User: The target is the addiction module toxin RelE from Gammaproteobacteria.

Target sequence: MGAFKVKSFDRFAQKHGISDADLLKAAKRVIAGNFDADLGGGVYKQRLARVGQGKSSGFRTLVAHRTSEHVFFVFGFSKSERDNVTLKELEALKVQAKILGALSTNQMVRAIQCGALIEVEHGGYQDQKQERNR

Starting minibinder: MPSASSSDDDEDIEEDIRFLEFLQNMLEEFMEIYDSMAPSDDDDAPSSIMKEALEEIKRLAKKAYAKMKKKKKKQ

The two are predicted to dock like this:
Amino acid sequence: MGAFKVKSFDRFAQKHGISDADLLKAAKRVIAGNFDADLGGGVYKQRLARVGQGKSSGFRTLVAHRTSEHVFFVFGFSKSERDNVTLKELEALKVQAKILGALSTNQMVRAIQCGALIEVEHGGYQDQKQERNR
Amino acid sequence: MPSASSSDDDEDIEEDIRFLEFLQNMLEEFMEIYDSMAPSDDDDAPSSIMKEALEEIKRLAKKAYAKMKKKKKKQ
């Protein structure tokens, strides 16, 4: 089961110092059913664990879609920006979940190749197609 | 209470602007995915589910825009 980001979420993650390692941990929690909230329609809310010292980054909340095969990180916010997802945003997120859940394997590959979806990088099995893995 | 679709209140113009921006980002991202799909008659072509979902996102954006425009007219 793979994890992916949409472009707007990737910008959020970079801006807020959220690494792919952080996202893999969050995806594993979503896969295992350990999310903070099931918002319905395949939409899940997952708080990113607080960094211990100083609380410099603050609290970050991730919105993800989980399908039978994949996890997509699609939206994120910090506590300073807002407290939660609005009902109108949730309505739209449920529609997005239908789109992402309907992607075939080939459609996923094309979306990754054009940069519309970005794979969450990990040092695991996925790197075998690239001989010079670290 | 069929008409009460406008649960939105007085301070909602800023929220409506953020929601419209949220929808525009989502639509741009979906269109990029959608445009990456092949026009072939196999798994690479957009499904009816995706086409319907695209139309729904467009509908939500039009609705949000119209609502924001009405509120701006009132200032």

Advisor: Every structure and outcome here is a computed prediction, not a measurement.

User: The first trial makes M26N and A38D. Binder Met26, in helix 1, packs against the target's Ala92, Leu93 and Gln96, while loop residue Ala38 grazes target Arg110. Do they undermine the reference, our best design so far?

Advisor: Yes, severely, the prediction says. Asn26 only brushes Gln96, and Asp38 still grazes Arg110. Losing methionine's nonpolar packing is the likelier cause, though neither substitution is isolated.

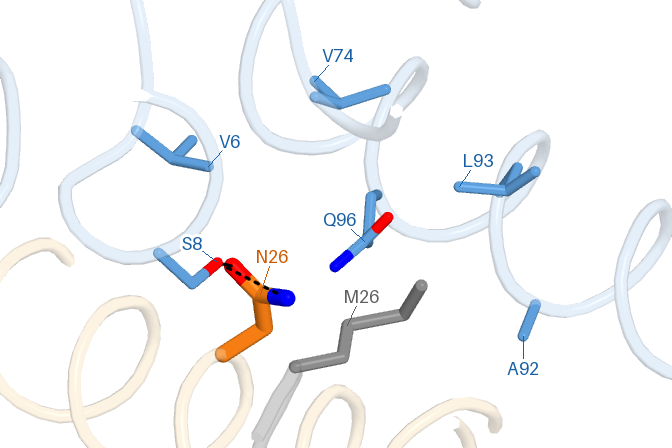
M26N near target Ala92, Leu93 and Gln96, with the old side chain gray, the new one orange and target residues blue. In every panel, a dashed line is a polar contact in that particular model; only those that persist from model to model count as bonds in the text.

User: Should I expect a boost from M26E, at that same packing position, with R59H? Binder Arg59, in helix 2, has no steady target contact.

Advisor: No, expect a steep decline, with no reliable pose predicted. Burying a charge beside target Leu93 may be costly, but R59H could contribute.

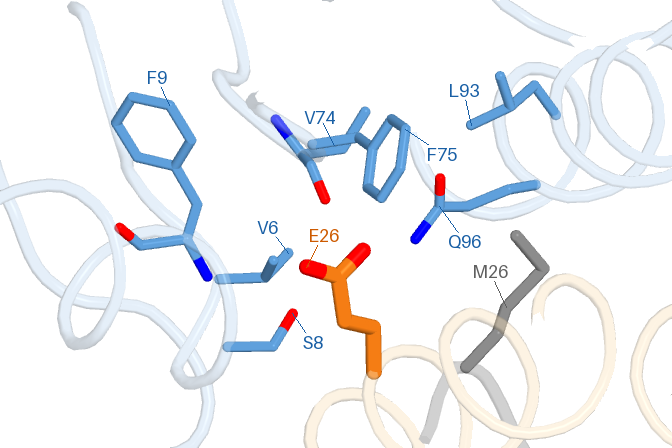
M26E overlaid on the reference pose, near target Phe75, Leu93 and Gln96.

User: Binder Phe19, in helix 1, rests against the target's Lys88 and Glu89. Any benefit from F19L?

Advisor: No predicted benefit or harm. Leu19 keeps both partners, suggesting their carbon stems need no aromatic ring.

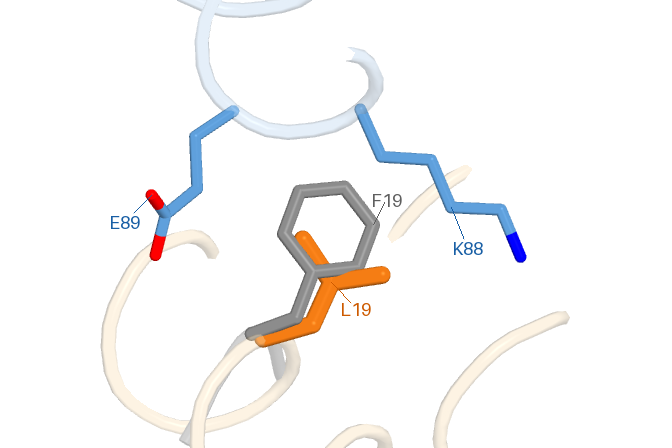
F19L beside target Lys88 and Glu89.

User: Binder Ile33, in helix 1, touches target Ala111 and Leu117. After I33L, does binding go down?

Advisor: No, predicted binding stays level. Leu33 meets target Leu103 instead, apparently trading one nonpolar contact for another.

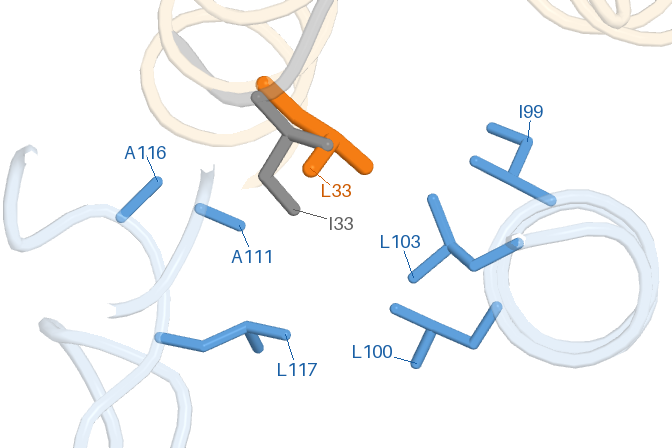
I33L among target Leu103, Ala111 and Leu117.

User: Say we put D43L and D44W into the binder's loop. Asp43 has no steady contact, but Asp44 hydrogen-bonds to target Asn106, bonds through its backbone to Gln107, and forms a salt bridge with Arg110. Gain, loss or no real change?

Advisor: A predicted loss. Neither new residue holds the target, and binder Ala45 loses its backbone bond to Gln107. Binder Asp41 takes over the salt bridge, which seemingly cannot replace the whole polar network.

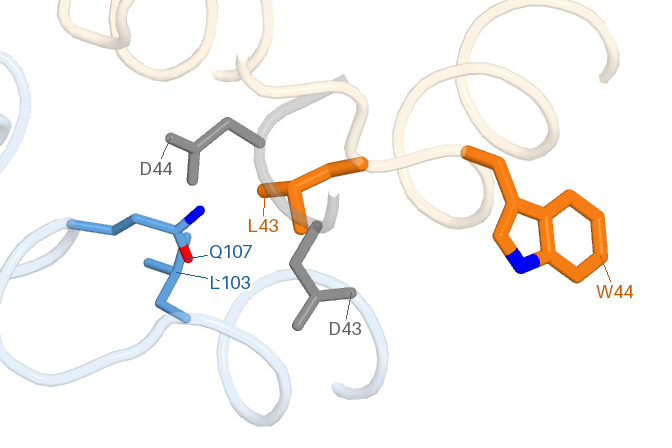
D44W and D43L near target Leu103 and Gln107, with the old binder overlaid on the new pose.

User: In helix 1, Glu15 skims target Thr86, while Glu32 forms a salt bridge with target Lys7 and touches Ala116. Do E15T and E32D undermine the reference?

Advisor: No, the variant keeps pace in the prediction. Thr15 makes no steady contact. The shorter Asp32 loses Ala116 but keeps the salt bridge, so either acid seems adequate.

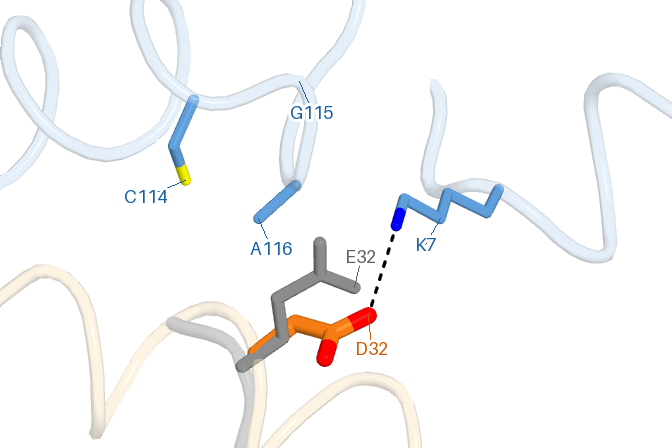
E32D near target Lys7 and Ala116.

User: Binder Phe30, in helix 1, packs against target Ile99. Glu56, in helix 2, touches target Val95 near the like-charged Glu91. Should F30N with E56K boost binding?

Advisor: No, expect a large decline, and the modelled pose is too uncertain to read contacts from. Lysine should suit Glu91, so I suspect the polar asparagine facing Ile99, but the pair cannot be separated.

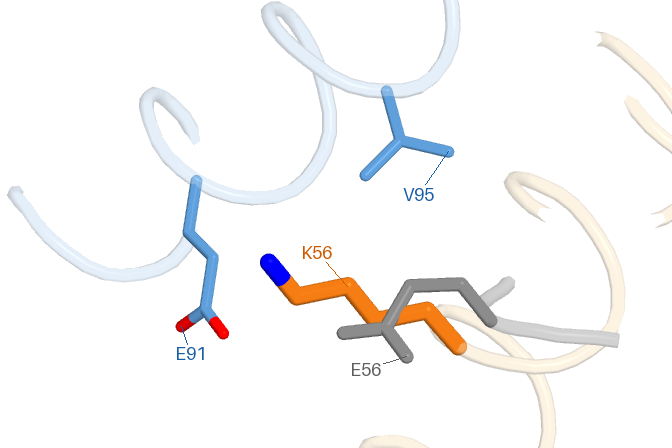
E56K overlaid on the reference pose, near target Glu91 and Val95.

User: Any benefit from M37W with L60N? Loop residue Met37 touches target Gln107, and Leu60, in helix 2, lies against target Glu91 and Ala92.

Advisor: None, the pair is a predicted liability. Trp37 adds target Leu103, but Asn60 loses its hold, and the loop's bonds from Asp44 to Asn106 and Ala45 to Gln107 disappear. Either loop crowding or lost helix packing could be responsible.

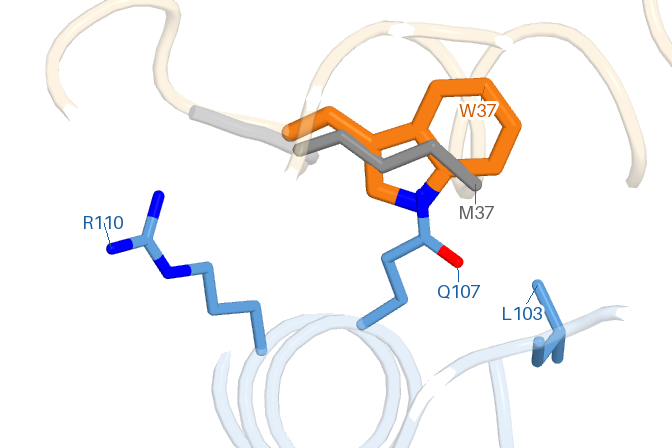
M37W near target Leu103, Gln107 and Arg110.

User: Binder Phe22, in helix 1, contacts target Phe75, Glu89 and Leu93. Does binding drop after F22I?

Advisor: Yes, predicted binding drops. Ile22 misses Leu93, and new hydrogen bonds elsewhere do not compensate. A smaller, beta-branched side chain probably fills this site less well.

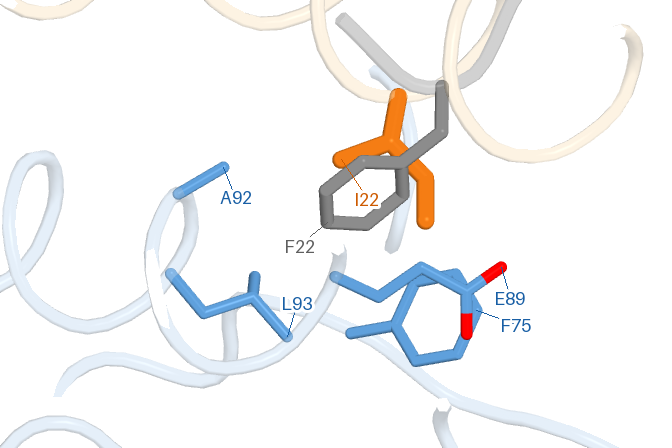
F22I facing target Phe75, Glu89 and Leu93.

User: Say we combine I33L with L60A, changing the residues that touch target Ala111 and Leu117, and Glu91 and Ala92, respectively. Gain, loss or neither?

Advisor: A modelled loss. Leu33 again shifts to target Leu103, and Ala60 has no steady contact. Since I33L alone is neutral, the missing Leu60 packing is the likely cause, consistent with the L60N trial.

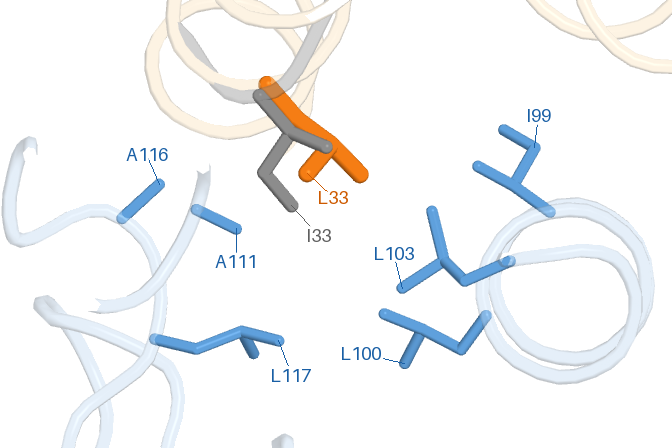
I33L near target Leu103, Ala111 and Leu117.

User: Binder Asp16, in helix 1, just reaches target Lys88. Does D16A undermine the reference?

Advisor: No, it is predicted to keep pace. Ala16 loses that glancing contact, which presumably contributes little.

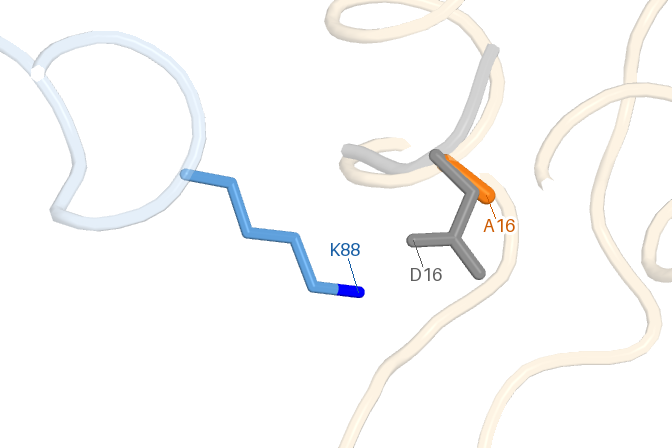
D16A near target Lys88.

User: Should I expect a boost from F30L, where the binder's ring meets target Ile99?

Advisor: Yes, a boost is predicted, and this becomes the reference. Leu30 keeps Ile99 and adds target Gln96, while binder Ile33 gains Leu103, although Leu60 loses Glu91. Leucine stays nonpolar, unlike asparagine, and may let the helix settle more snugly than the ring does.

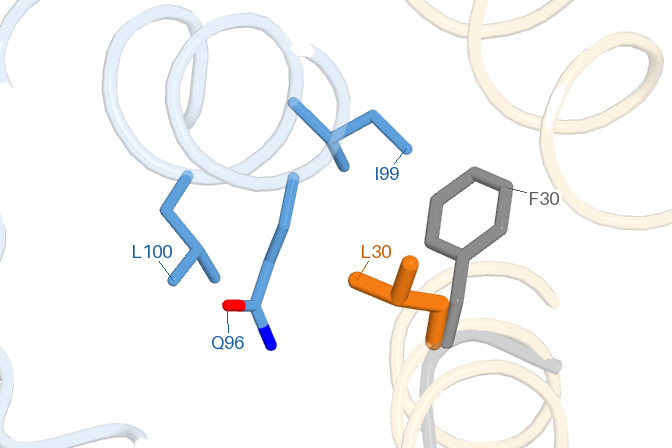
F30L against target Gln96, Ile99 and Leu100.

User: Binder Lys67, in helix 2, sits near the like-charged target Lys88. Any benefit from K67E?

Advisor: Neither benefit nor harm is predicted. Glu67 does form a salt bridge with Lys88, but water may screen such a pair enough that it matters little.

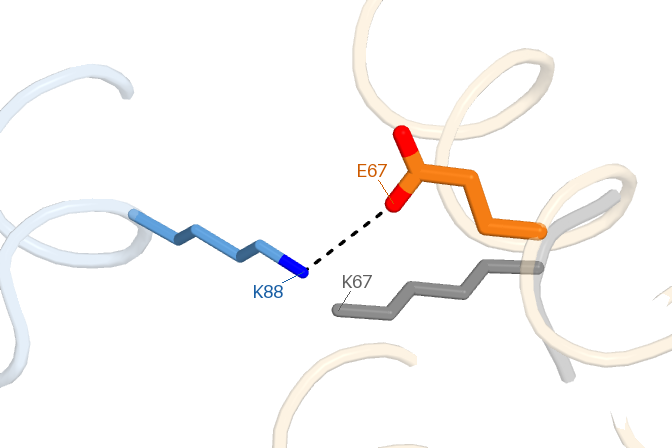
K67E beside target Lys88, with the old binder overlaid on the new pose.

User: Next come F19L and P46L. Binder Phe19 rests on target Lys88 and Glu89, and loop residue Pro46 grazes target Gln107. Does binding go down?

Advisor: Yes, it falls in the prediction. Leu19 keeps only Lys88. Leu46 packs against target Ala102 and Gln107, but binder Asp44 and Ala45 lose their backbone bonds to Gln107. With F19L neutral earlier, I infer that proline's rigidity helps position the loop.

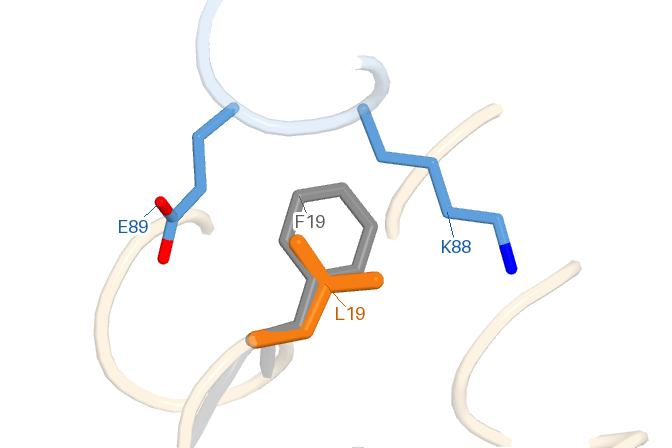
F19L near target Lys88 and Glu89.

User: Say we make F22L, replacing the ring against target Phe75, Glu89 and Leu93. Gain, loss or no real change?

Advisor: No real change is predicted. Leu22 misses Leu93 just as Ile22 does, so that contact cannot explain the different outcomes. Leucine may suit the helix better, though the reference also differs.

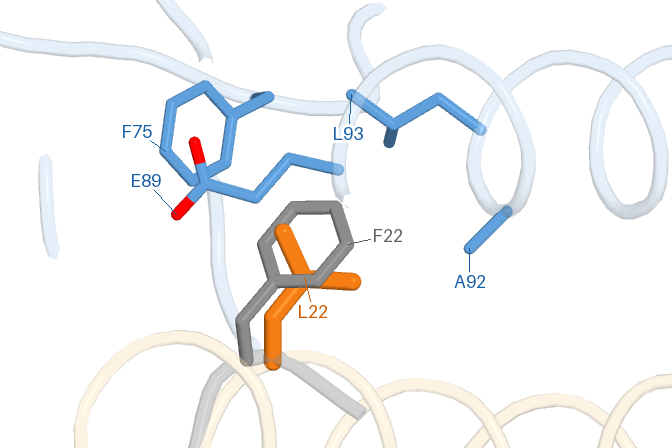
F22L near target Phe75, Glu89 and Leu93.

User: Binder Met50, in helix 2, touches target Ala102 and Leu103. Does M50I, together with F19L beside target Lys88 and Glu89, undermine the reference?

Advisor: No, the pair is predicted to build on it, and both carry into the new reference. Ile50 keeps Ala102 and trades Leu103 for Ile99, while Leu19 touches only Lys88. The earlier neutral F19L points toward isoleucine's compact packing, but M50I is never tried alone.

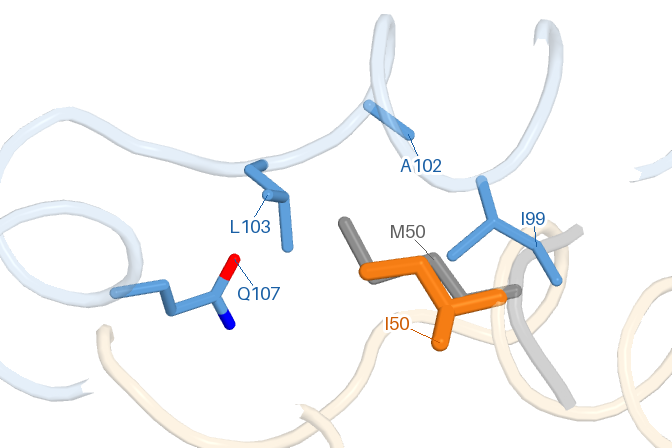
M50I among target Ile99, Ala102 and Leu103.

User: Binder Ser40, in the loop, has no steady target contact. Should S40V boost binding?

Advisor: No, expect no change. Val40 finds no partner either, so its added nonpolar surface probably goes unused.

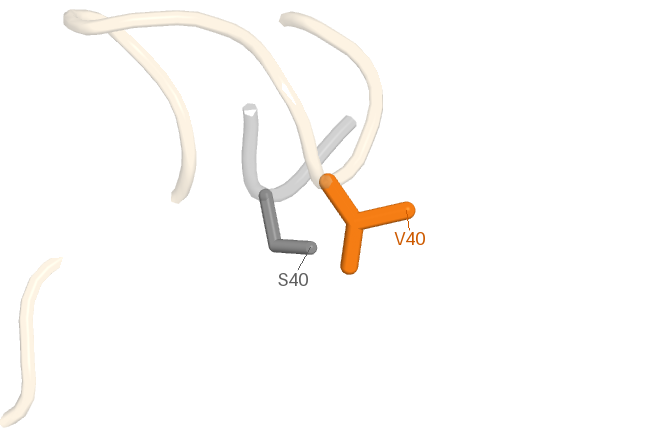
S40V, with no target residue close enough to be drawn.

User: Any benefit from F22L on this reference, where Phe22 still meets target Phe75, Glu89 and Leu93?

Advisor: None, here it is a predicted liability. Leu22 keeps those partners, so local contacts do not explain it, though distant binder Asp44 loses its salt bridge with target Arg110. Tolerance for leucine may depend on the surrounding substitutions.

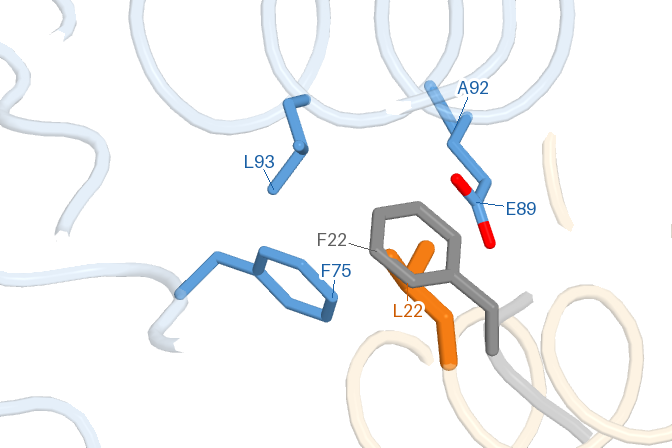
F22L beside target Phe75, Glu89 and Leu93.

User: Which design is best overall, and what does this target want?

Advisor: The best carries F19L, F30L and M50I. It is predicted to bind better than the start, with a confidently modelled interface.

Final sequence: MPSASSSDDDEDIEEDIRLLEFLQNMLEELMEIYDSMAPSDDDDAPSSIIKEALEEIKRLAKKAYAKMKKKKKKQ

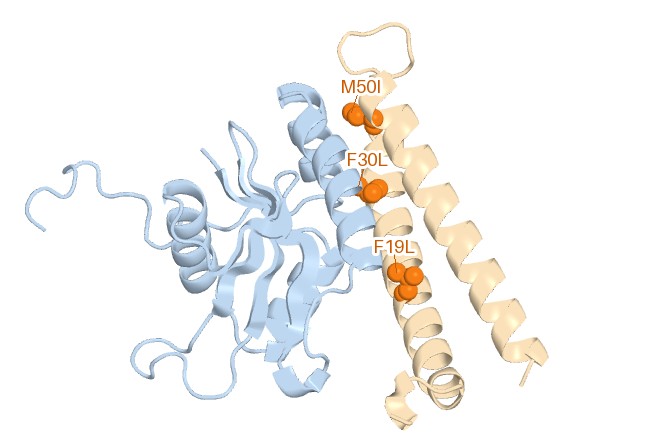
The final complex, with the target pale blue, the binder pale orange and side chains that differ from the start as orange spheres.

The predictions favor nonpolar binder side chains along the target's Ala92 to Leu103 stretch: Phe22 and Met26 around Leu93, Leu30 and probably Ile50 around Ile99, and Leu60 against Ala92. Position 19 accepts leucine or phenylalanine, and position 33 isoleucine or leucine. They also favor keeping binder Asp44 and Pro46, so the loop can hold target Gln107 and Arg110. Either acid at position 32 pairs with target Lys7.

They argue against polar residues at binder positions 26 and 30, shrinking Phe22 or Leu60, and bulky loop substitutions that disturb the bonds to Gln107, though much of that evidence comes from paired substitutions. Changes at peripheral positions 15, 16, 40 and 67 bring no predicted gain, even when they add a salt bridge.